The target is a response regulatory domain-containing protein from Alphaproteobacteria.

Target sequence: MESIDLAQRRILVVEDEPLLAFDIIEQIEAHNGVALGPVTTLEAGLKALSEMHPDAAIINIHLGPKLVYELADRLLDQEVPFIFASSELRQDIPDRYNSVPLHAKPIDMVKAAAGLMKHGAAQAGE

Starting nanobody, numbered sequentially along its chain: QVQLQESGGGLVQAGGSLRLSCAASGSVSSSDFMGWYRQAPGKQREFVAISFGGTIIYAGSVKGRFTISRDNAKNTVYLQMNSLEPEDTAVYYCNVVVDYLVYWGQGTQVTVSA

A model of the two together, with the target as the first chain:
């Protein structure tokens, strides 16, 4: 009964561990999504956001020596839905991201999909 | 749109070597990501070797025996496989990421007999 269909949404993957990144990519593709990336640094993520205009994003919090938060803030500003894929505890994440879902790795795309769909197509109008 | 075609598979005895090639229909020189994966019958696909941002990672079972490389002038990615074992028997697939999009080859069969 329950199935998840990402409906060809273009989902940016920001993850600096290649095996983890490709697990996410394979799950996106298995659920009819289009993976963008992976990209491994904050700077590459910011560039990909501006160049590819993704429908959603899955982002790690630690990207080498940097934190992802500049990208997360831009995703919020542009109303692009996203989730954190991270081992961080919620209490260690800034309060401004309290509405952003946090998922442990490895990602379960069935559970994660709702967070990737929240902001898109909100004005379909009915 | 990039199309990938693997070649170089075949039947080889244990202890032997093969070199797989993955020819791309377009340039892969800008790719930061290329990889080789394999799938044995009835099993899930598993990674073999990944080149990512200048870093190379091998699956533990192939480390020291397999080498990933590429030749940008030929738009080709390679997997050199030495000291082959029957457990290496699988269909081998390559992938690359170009302009943020992931492309997969169609696979080439490797069979290692005891």
């Amino acid at each position: 009964m329950e199935s998840i269909d990402l409906a060809q949404r273009r989902i940016l993957v920001v993850e600096d561990e290649p095996l983890l990144a490709f697990d996410i990519i394979e799950q996106i593709e298995a659920h009819n999504g289009v993976a963008l990336g992976p990209v491994t640094t904050l700077e590459a993520g910011l560039k990909a956001l501006s160049e590819m205009h993704p429908d959603a994003a899955i982002i790690n919090i630690h990207l080498g020596p940097k934190l992802v938060y500049e990208l997360a803030d831009r995703l919020l500003d542009q109303e692009v839905p996203f989730i954190f894929a991270s081992s961080e505890l919620r209490q260690d994440i800034p309060d401004r991201y309290n509405s952003v879902p946090l998922h442990a790795k490895p990602i379960d795309m069935v559970k994660a999909a709702a967070g990737l769909m929240k902001h898109g197509a909100a004005q379909a109008g009915e | 749109q990039v199309q990938l075609q693997e070649s170089g598979g075949g039947l080889v005895q244990a202890g032997g070597s093969l070199r797989l090639s993955c020819a791309a229909s377009g340039s892969v020189s800008s790719s930061d990501f290329m990889g080789w994966y394999r799938q044995a019958p009835g099993k899930q696909r598993e990674f073999v070797a990944i080149s990512f941002g200048g870093t190379i990672i091998y699956a533990g079972s192939v480390k020291g025996r397999f080498t990933i490389s590429r030749d940008n002038a030929k738009n080709t990615v390679y997997l050199q496989m030495n000291s082959l074992e029957p457990e290496d028997t699988a269909v081998y697939y390559c992938n690359v990421v170009v302009d943020y999009l992931v492309y997969w080859g169609q696979g080439t069969q490797v069979t290692v007999s005891a």

All structures and binding effects described here are computed, not measured.

## Round 1

Relative to the starting design, Phe52Tyr/Val97Tyr is predicted to bind far worse. Binder Phe52, in CDR2, lies against target Asp16, Pro18, Pro38 and Thr40, while Val97, in CDR3, grazes target Gly37 and Pro38. Both side chains grow and may crowd the interface, but the variant yields no reliable pose to check this against. The starting design remains the running best.

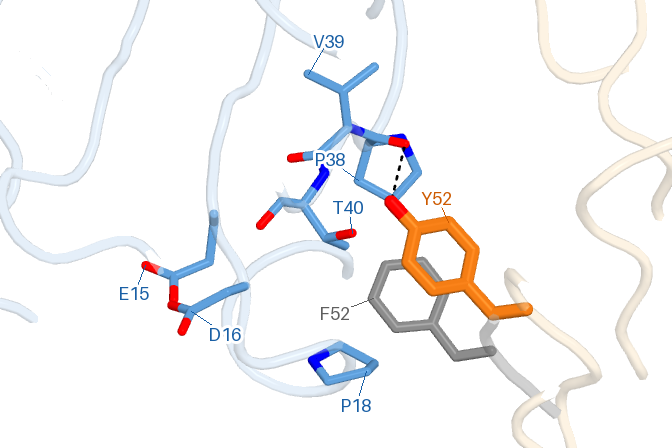
Phe52Tyr near target Asp16, Pro18, Pro38 and Thr40, with the old side chain gray, the new one orange and target residues blue. In every panel, a dashed line is a polar contact in that particular model; the description keeps to bonds found in a majority of the models.

## Round 2

With Asp99Arg, the binder is expected to hold the target more tightly. Both side chains only brush target Met52, so the contacts do not explain the gain. Binder Phe52 loses touch with target Thr40. The variant becomes the running best.

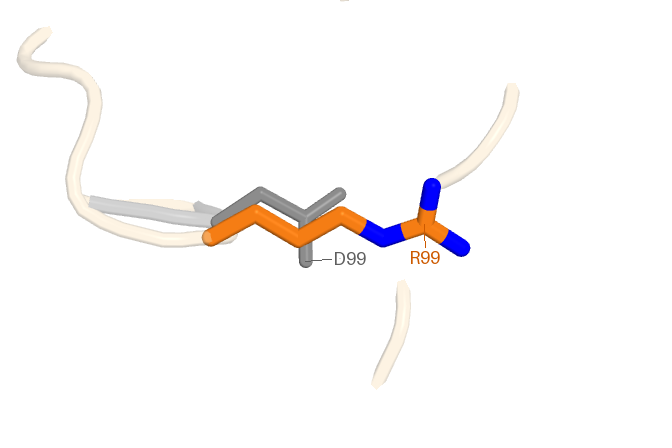
Asp99Arg, with no target residue near enough to draw.

## Round 3

Ile56Leu/Val97Arg is computed to give tighter binding. Binder Val97 rests on target Phe22 and Pro38. The longer arginine lies along target Ile25 and Gly37, forms a salt bridge with Glu29 and hydrogen-bonds to the backbone of Ala35 and Gly37. The binder resettles: its Tyr37 hydrogen-bonds to target Glu26, and its Phe47 moves from target Leu19 to Phe22 and Glu26. Binder position 56 makes no lasting contact in either form, so arginine is the likelier contributor, although it is not tested alone. Both changes are carried forward.

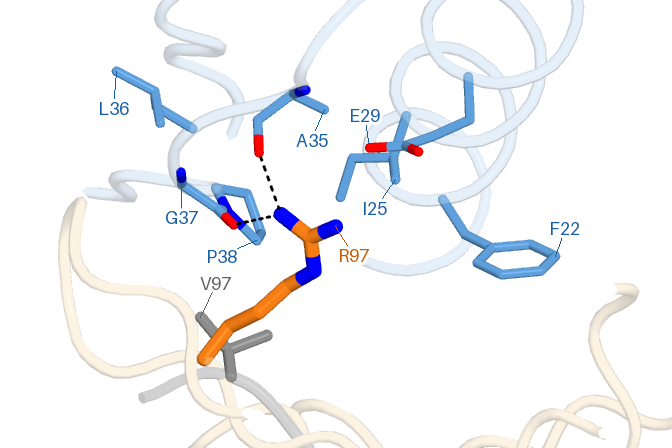
Val97Arg among target Ile25, Glu29, Ala35 and Gly37.

## Round 4

Relative to the running best, Arg97Leu/Arg99Asp is predicted to bind far worse. Binder Leu97 touches target Gly37 and Pro38, but its nonpolar side chain cannot replace arginine's salt bridge or hydrogen bonds. Binder Arg99 by now pairs with target Glu51, and aspartate loses that contact. The binder also shifts and releases target Glu26. Neither change is kept.

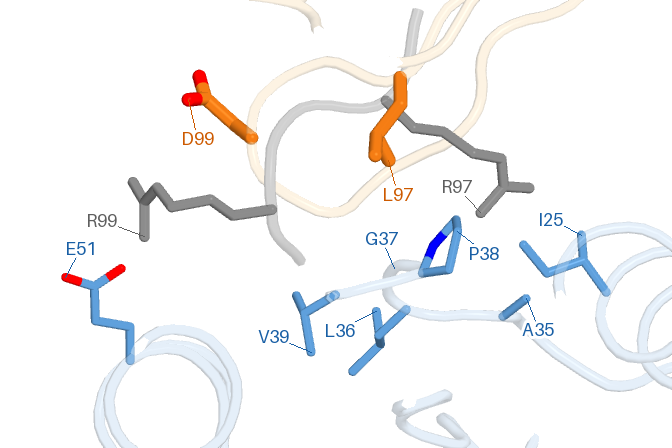
Arg97Leu/Arg99Asp with target Gly37, Pro38 and Glu51.

## Round 5

With Arg99Glu/Tyr100Gln, the binder is expected to hold the target much less tightly. Binder Tyr100 sits against target Ala48, Glu51 and Met52 and hydrogen-bonds to Glu51, which is also the partner of binder Arg99. Losing the ring and reversing the charge could each matter, but no dependable pose emerges. The running best stands.

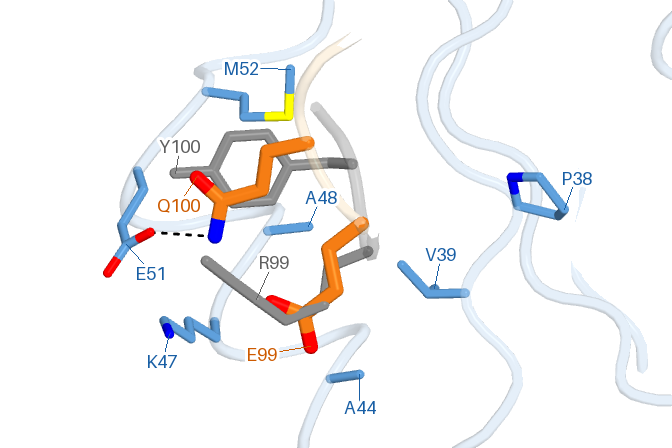
Arg99Glu/Tyr100Gln near target Ala48, Glu51 and Met52.

## Round 6

Ile50Val/Phe52His is computed to give far weaker binding. Binder Ile50 contacts target Phe22, and binder Phe52 covers target Pro18 and Pro38. Smaller or more polar side chains may suit this hydrophobic patch poorly, though the variant cannot be placed with confidence. It is set aside.

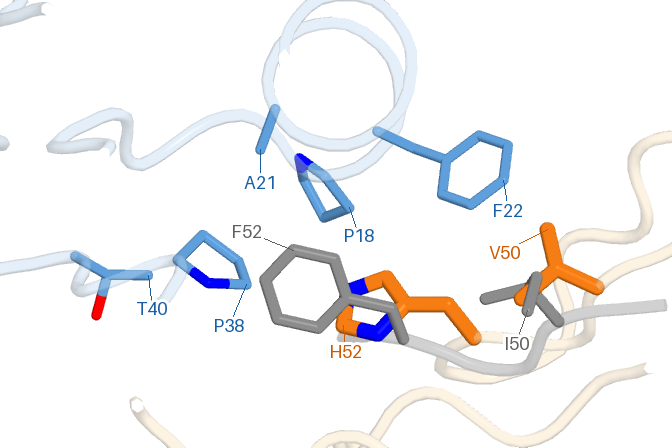
Ile50Val/Phe52His beside target Pro18, Phe22 and Pro38.

## Round 7

Against the running best, Ile57Leu/Arg97Ser is predicted to bind far worse. Binder Ser97 retains a hydrogen bond to the backbone of target Gly37 but loses Ile25, Glu29 and Ala35, consistent with its short reach and lack of charge. As the pose moves, binder residue 57 trades target Leu19 and Phe22 for Pro18. A new salt bridge from binder Arg45 to target Glu26 apparently does not compensate, and both changes are dropped.

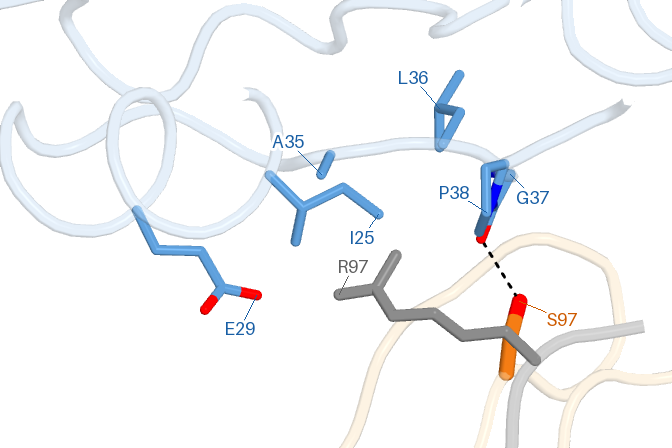
Arg97Ser with target Ile25, Glu29, Ala35 and Gly37.

## Round 8

With Thr55Asp/Tyr100Gly, the modelled binder holds the target much more loosely. Binder Gly100 makes a main-chain hydrogen bond with target Gly37 but has no side chain to cover Ala48, Glu51 and Met52. Binder Asp55 keeps threonine's contact with target Pro18 and loses Leu19, while binder Arg99 loses its salt bridge. Reduced packing at either site could contribute. Neither change is retained.

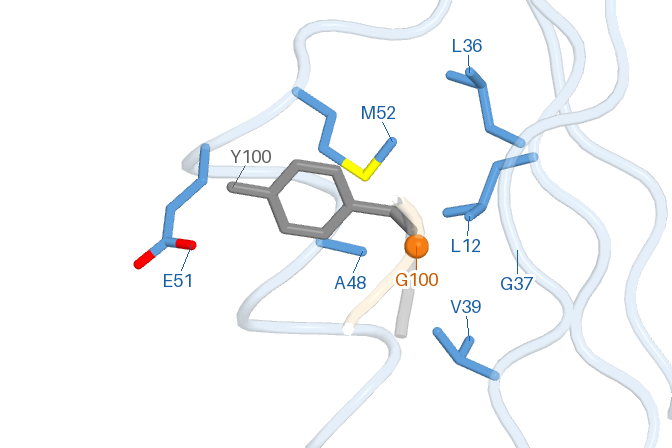
Tyr100Gly near target Gly37, Ala48, Glu51 and Met52.

## Round 9

For Arg97Asp/Tyr100Phe, computed binding is far weaker. Aspartate puts a negative charge where arginine paired with target Glu29, and phenylalanine lacks a hydroxyl to offer target Glu51. Either could be costly, but there is no trustworthy pose to inspect. The running best is unchanged.

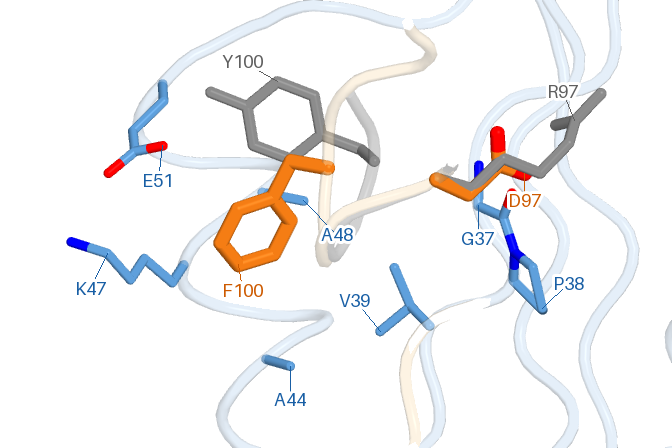
Arg97Asp/Tyr100Phe, laid onto the earlier design's pose, near target Gly37, Ala48 and Glu51.

## Round 10

Relative to the running best, Phe33Tyr/Tyr100Met is predicted to bind far worse. Binder Phe33, in CDR1, touches target Phe22, and tyrosine preserves its ring. Methionine removes both the ring and the hydroxyl facing target Glu51, the larger chemical difference. The pose is too uncertain to show new contacts, and the pair is discarded.

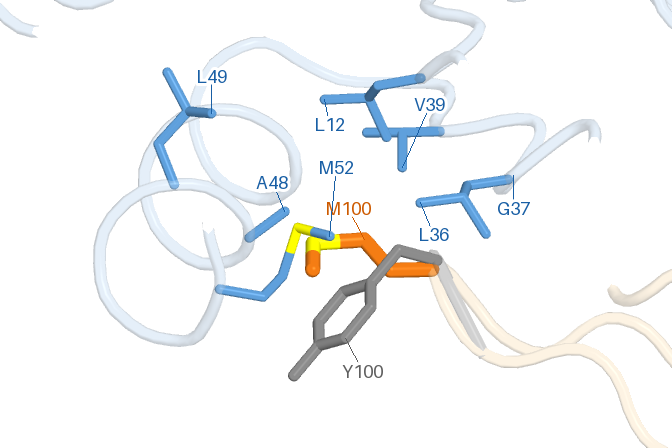
Tyr100Met, laid onto the earlier design's pose, near target Leu36, Ala48 and Met52.

## Round 11

With Ser30Pro/Arg99Asp, the binder is expected to hold the target more tightly. The contacts offer no explanation: binder position 30 has no persistent contact before or after, and Asp99 exchanges the salt bridge to target Glu51 for glancing contact with Gly37, Pro38, Val39 and Ala44. Proline might stiffen CDR1, but its effect is not isolated. This variant becomes the running best, with position 99 back at its starting residue.

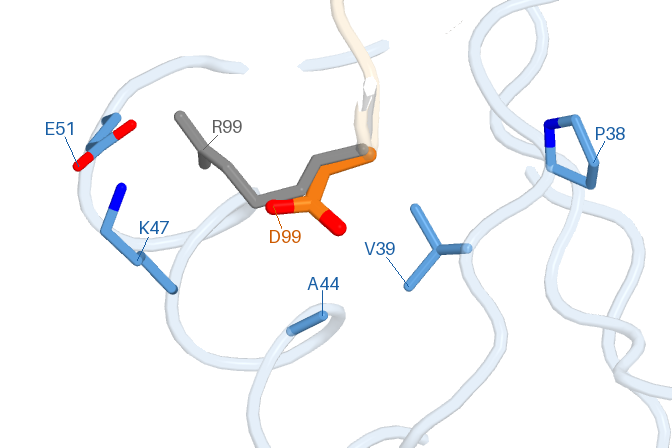
Arg99Asp near target Pro38, Val39, Ala44 and Glu51.

## Round 12

Phe33Gly/Thr55Asn is computed to leave binding about the same. Binder Gly33 gives up target Phe22, and binder Asn55 keeps target Pro18 but loses Leu19. Binder Phe52 now reaches target Phe22, perhaps making up for the missing ring, and binder Tyr37 switches its hydrogen bond from target Glu26 to Glu29. The changes are not adopted.

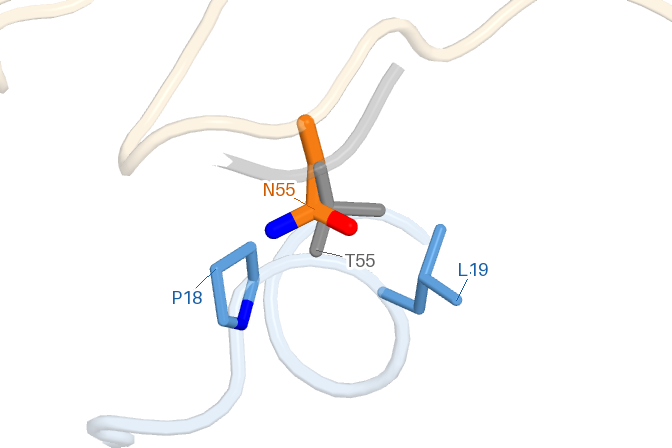
Thr55Asn beside target Pro18 and Leu19.

## Round 13

Compared with the running best, Tyr100Met/Val102Lys is predicted to bind far worse. Binder Met100 touches target Leu36, Gly37 and Met52 but loses Ala48 and Glu51. Binder residue 102 leaves target Leu36 for a salt bridge with Glu29, and binder Arg97 loses its hydrogen bond to target Gly37. The added charge pair seems not to repay these losses, and the running best stands.

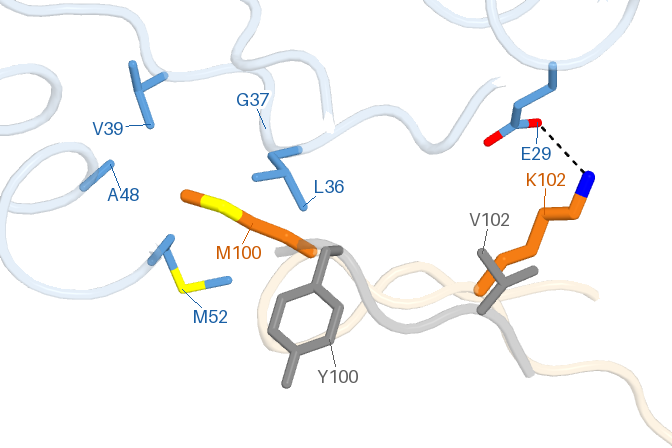
Tyr100Met/Val102Lys near target Glu29, Leu36 and Met52, with the old binder laid onto the new pose.

## Round 14

With Gly53Arg, the binder is expected to hold the target much as before. Glycine only skims target Pro18, whereas arginine meets target Thr40 and hydrogen-bonds to the backbone of Asp16. The cost of ordering a long, flexible side chain may cancel the benefit. Glycine stays.

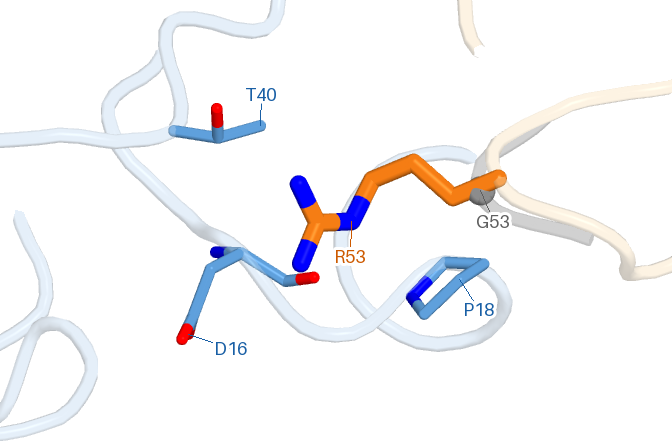
Gly53Arg with target Asp16, Pro18 and Thr40.

## Round 15

For Phe33Tyr/Arg97His, computed binding is far weaker. Tyrosine preserves the ring that meets target Phe22. Histidine is shorter than arginine and mostly neutral, so it is unlikely to link target Glu29 with the Ala35 and Gly37 backbone. No reliable pose is available to confirm this, and neither change is kept.

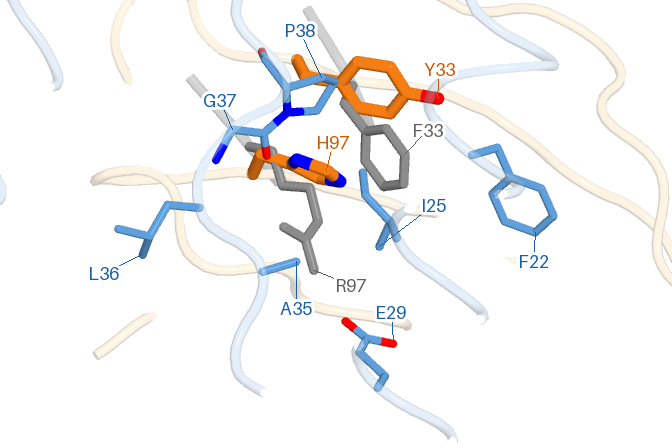
Phe33Tyr/Arg97His among target Phe22, Glu29, Ala35 and Gly37.

## Round 16

Relative to the running best, Phe33Tyr alone is predicted to bind about the same. Tyrosine keeps the contact with target Phe22 and adds Ile25 and Pro38 without evident benefit, so it is not adopted. Its neutrality suggests that Tyr100Met and Arg97His drive the losses in rounds 10 and 15.

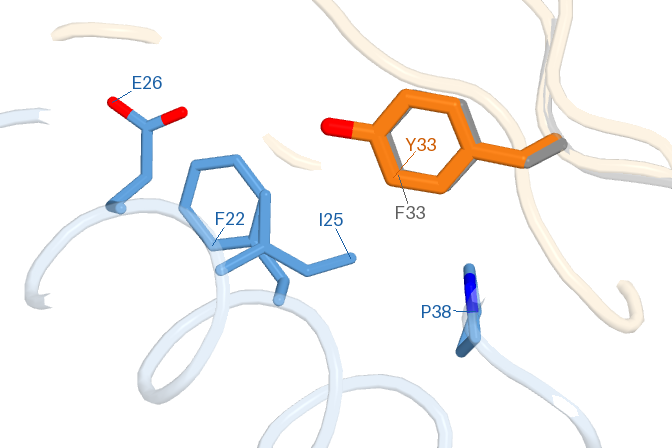
Phe33Tyr beside target Phe22, Ile25 and Pro38.

## Round 17

With Asp99Ala, the modelled binder holds the target about as tightly as before. Like aspartate, alanine only grazes target Gly37, Pro38 and Val39, and the faint contact with Ala44 disappears. The carboxylate therefore seems to contribute little. The running best keeps Asp99.

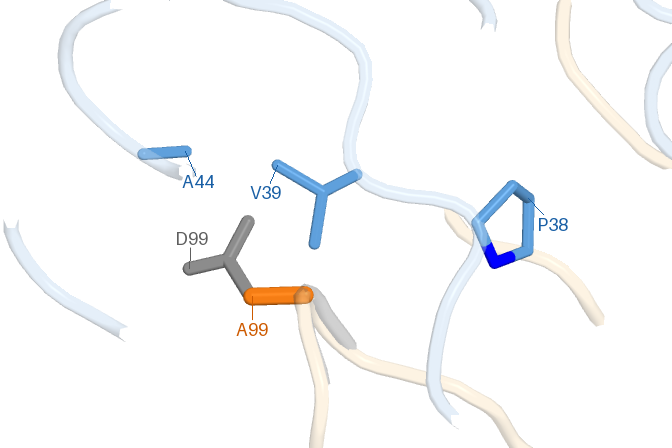
Asp99Ala near target Pro38, Val39 and Ala44.

## Round 18

Arg97Thr is computed to give far weaker binding. Threonine merely brushes target Phe22, Gly37 and Pro38, losing the Glu29 salt bridge and arginine's hydrogen bonds to the backbone. The binder repositions, and its Tyr37 no longer bonds to target Glu26. This single change isolates the importance of binder Arg97, which is retained.

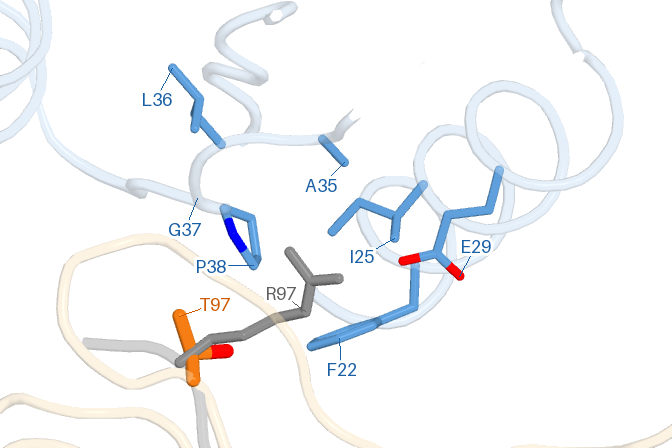
Arg97Thr among target Phe22, Glu29, Ala35 and Gly37.

## Round 19

Against the running best, Phe33Tyr/Asp99Gly is predicted to bind about the same. Binder Tyr33 again extends from target Phe22 to Ile25 and Pro38, while binder Gly99, like aspartate, makes only light contact around target Pro38. Both positions appear tolerant, and the running best is unchanged.

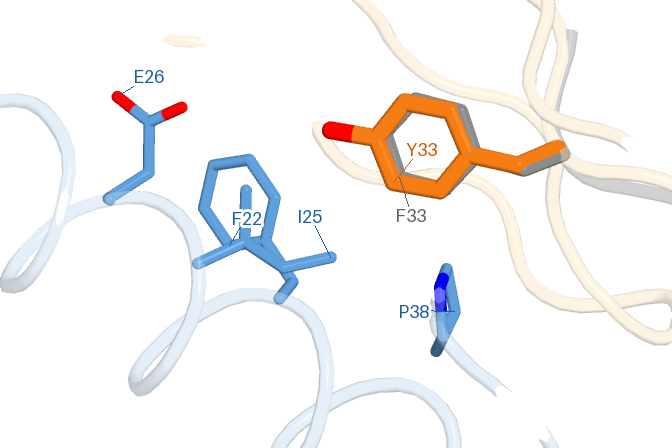
Phe33Tyr with target Phe22, Ile25, Glu26 and Pro38.

## Final design

The best design overall comes from round 11. It carries Ser30Pro/Ile56Leu/Val97Arg and is predicted to bind far better than the start, with a confidently modelled interface.

Final sequence: QVQLQESGGGLVQAGGSLRLSCAASGSVSPSDFMGWYRQAPGKQREFVAISFGGTLIYAGSVKGRFTISRDNAKNTVYLQMNSLEPEDTAVYYCNVRVDYLVYWGQGTQVTVSA

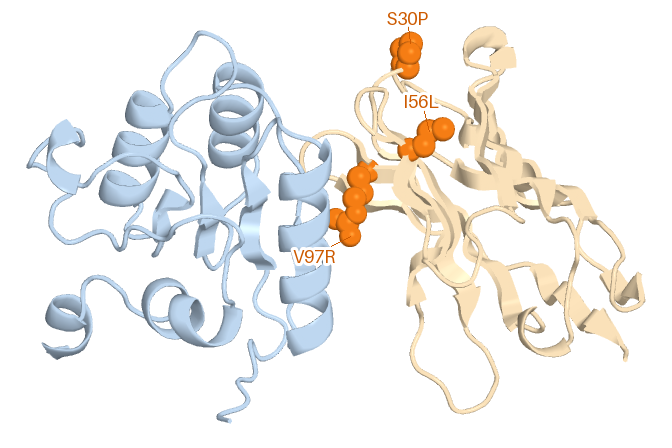
The final complex, with the target pale blue, the binder pale orange and side chains that differ from the start as orange spheres.

The predictions favor two anchors in the binder's CDR3. Position 97 calls for arginine, whose length, charge and hydrogen-bond donors let it engage both target Glu29 and the backbone of Ala35 and Gly37. Position 100 favors tyrosine, which covers target Ala48 and Met52 and hydrogen-bonds to Glu51, although its replacements are tested only alongside other changes.

Around these anchors, the modelled interface is largely hydrophobic. Binder Phe33, Phe47, Ile50 and Ile57 surround target Phe22, binder Phe52 and Thr55 meet target Pro18, and binder Val102 rests on target Leu36. Binder Tyr37 adds a hydrogen bond to target Glu26. Binder positions 33, 53 and 99 accept some variation, and extra contacts there need not improve predicted binding.

The predictions argue against shorter, neutral or acidic residues at binder position 97, against giving up tyrosine at 100, and, less certainly, against replacing Phe52, since both paired changes that do so fare far worse.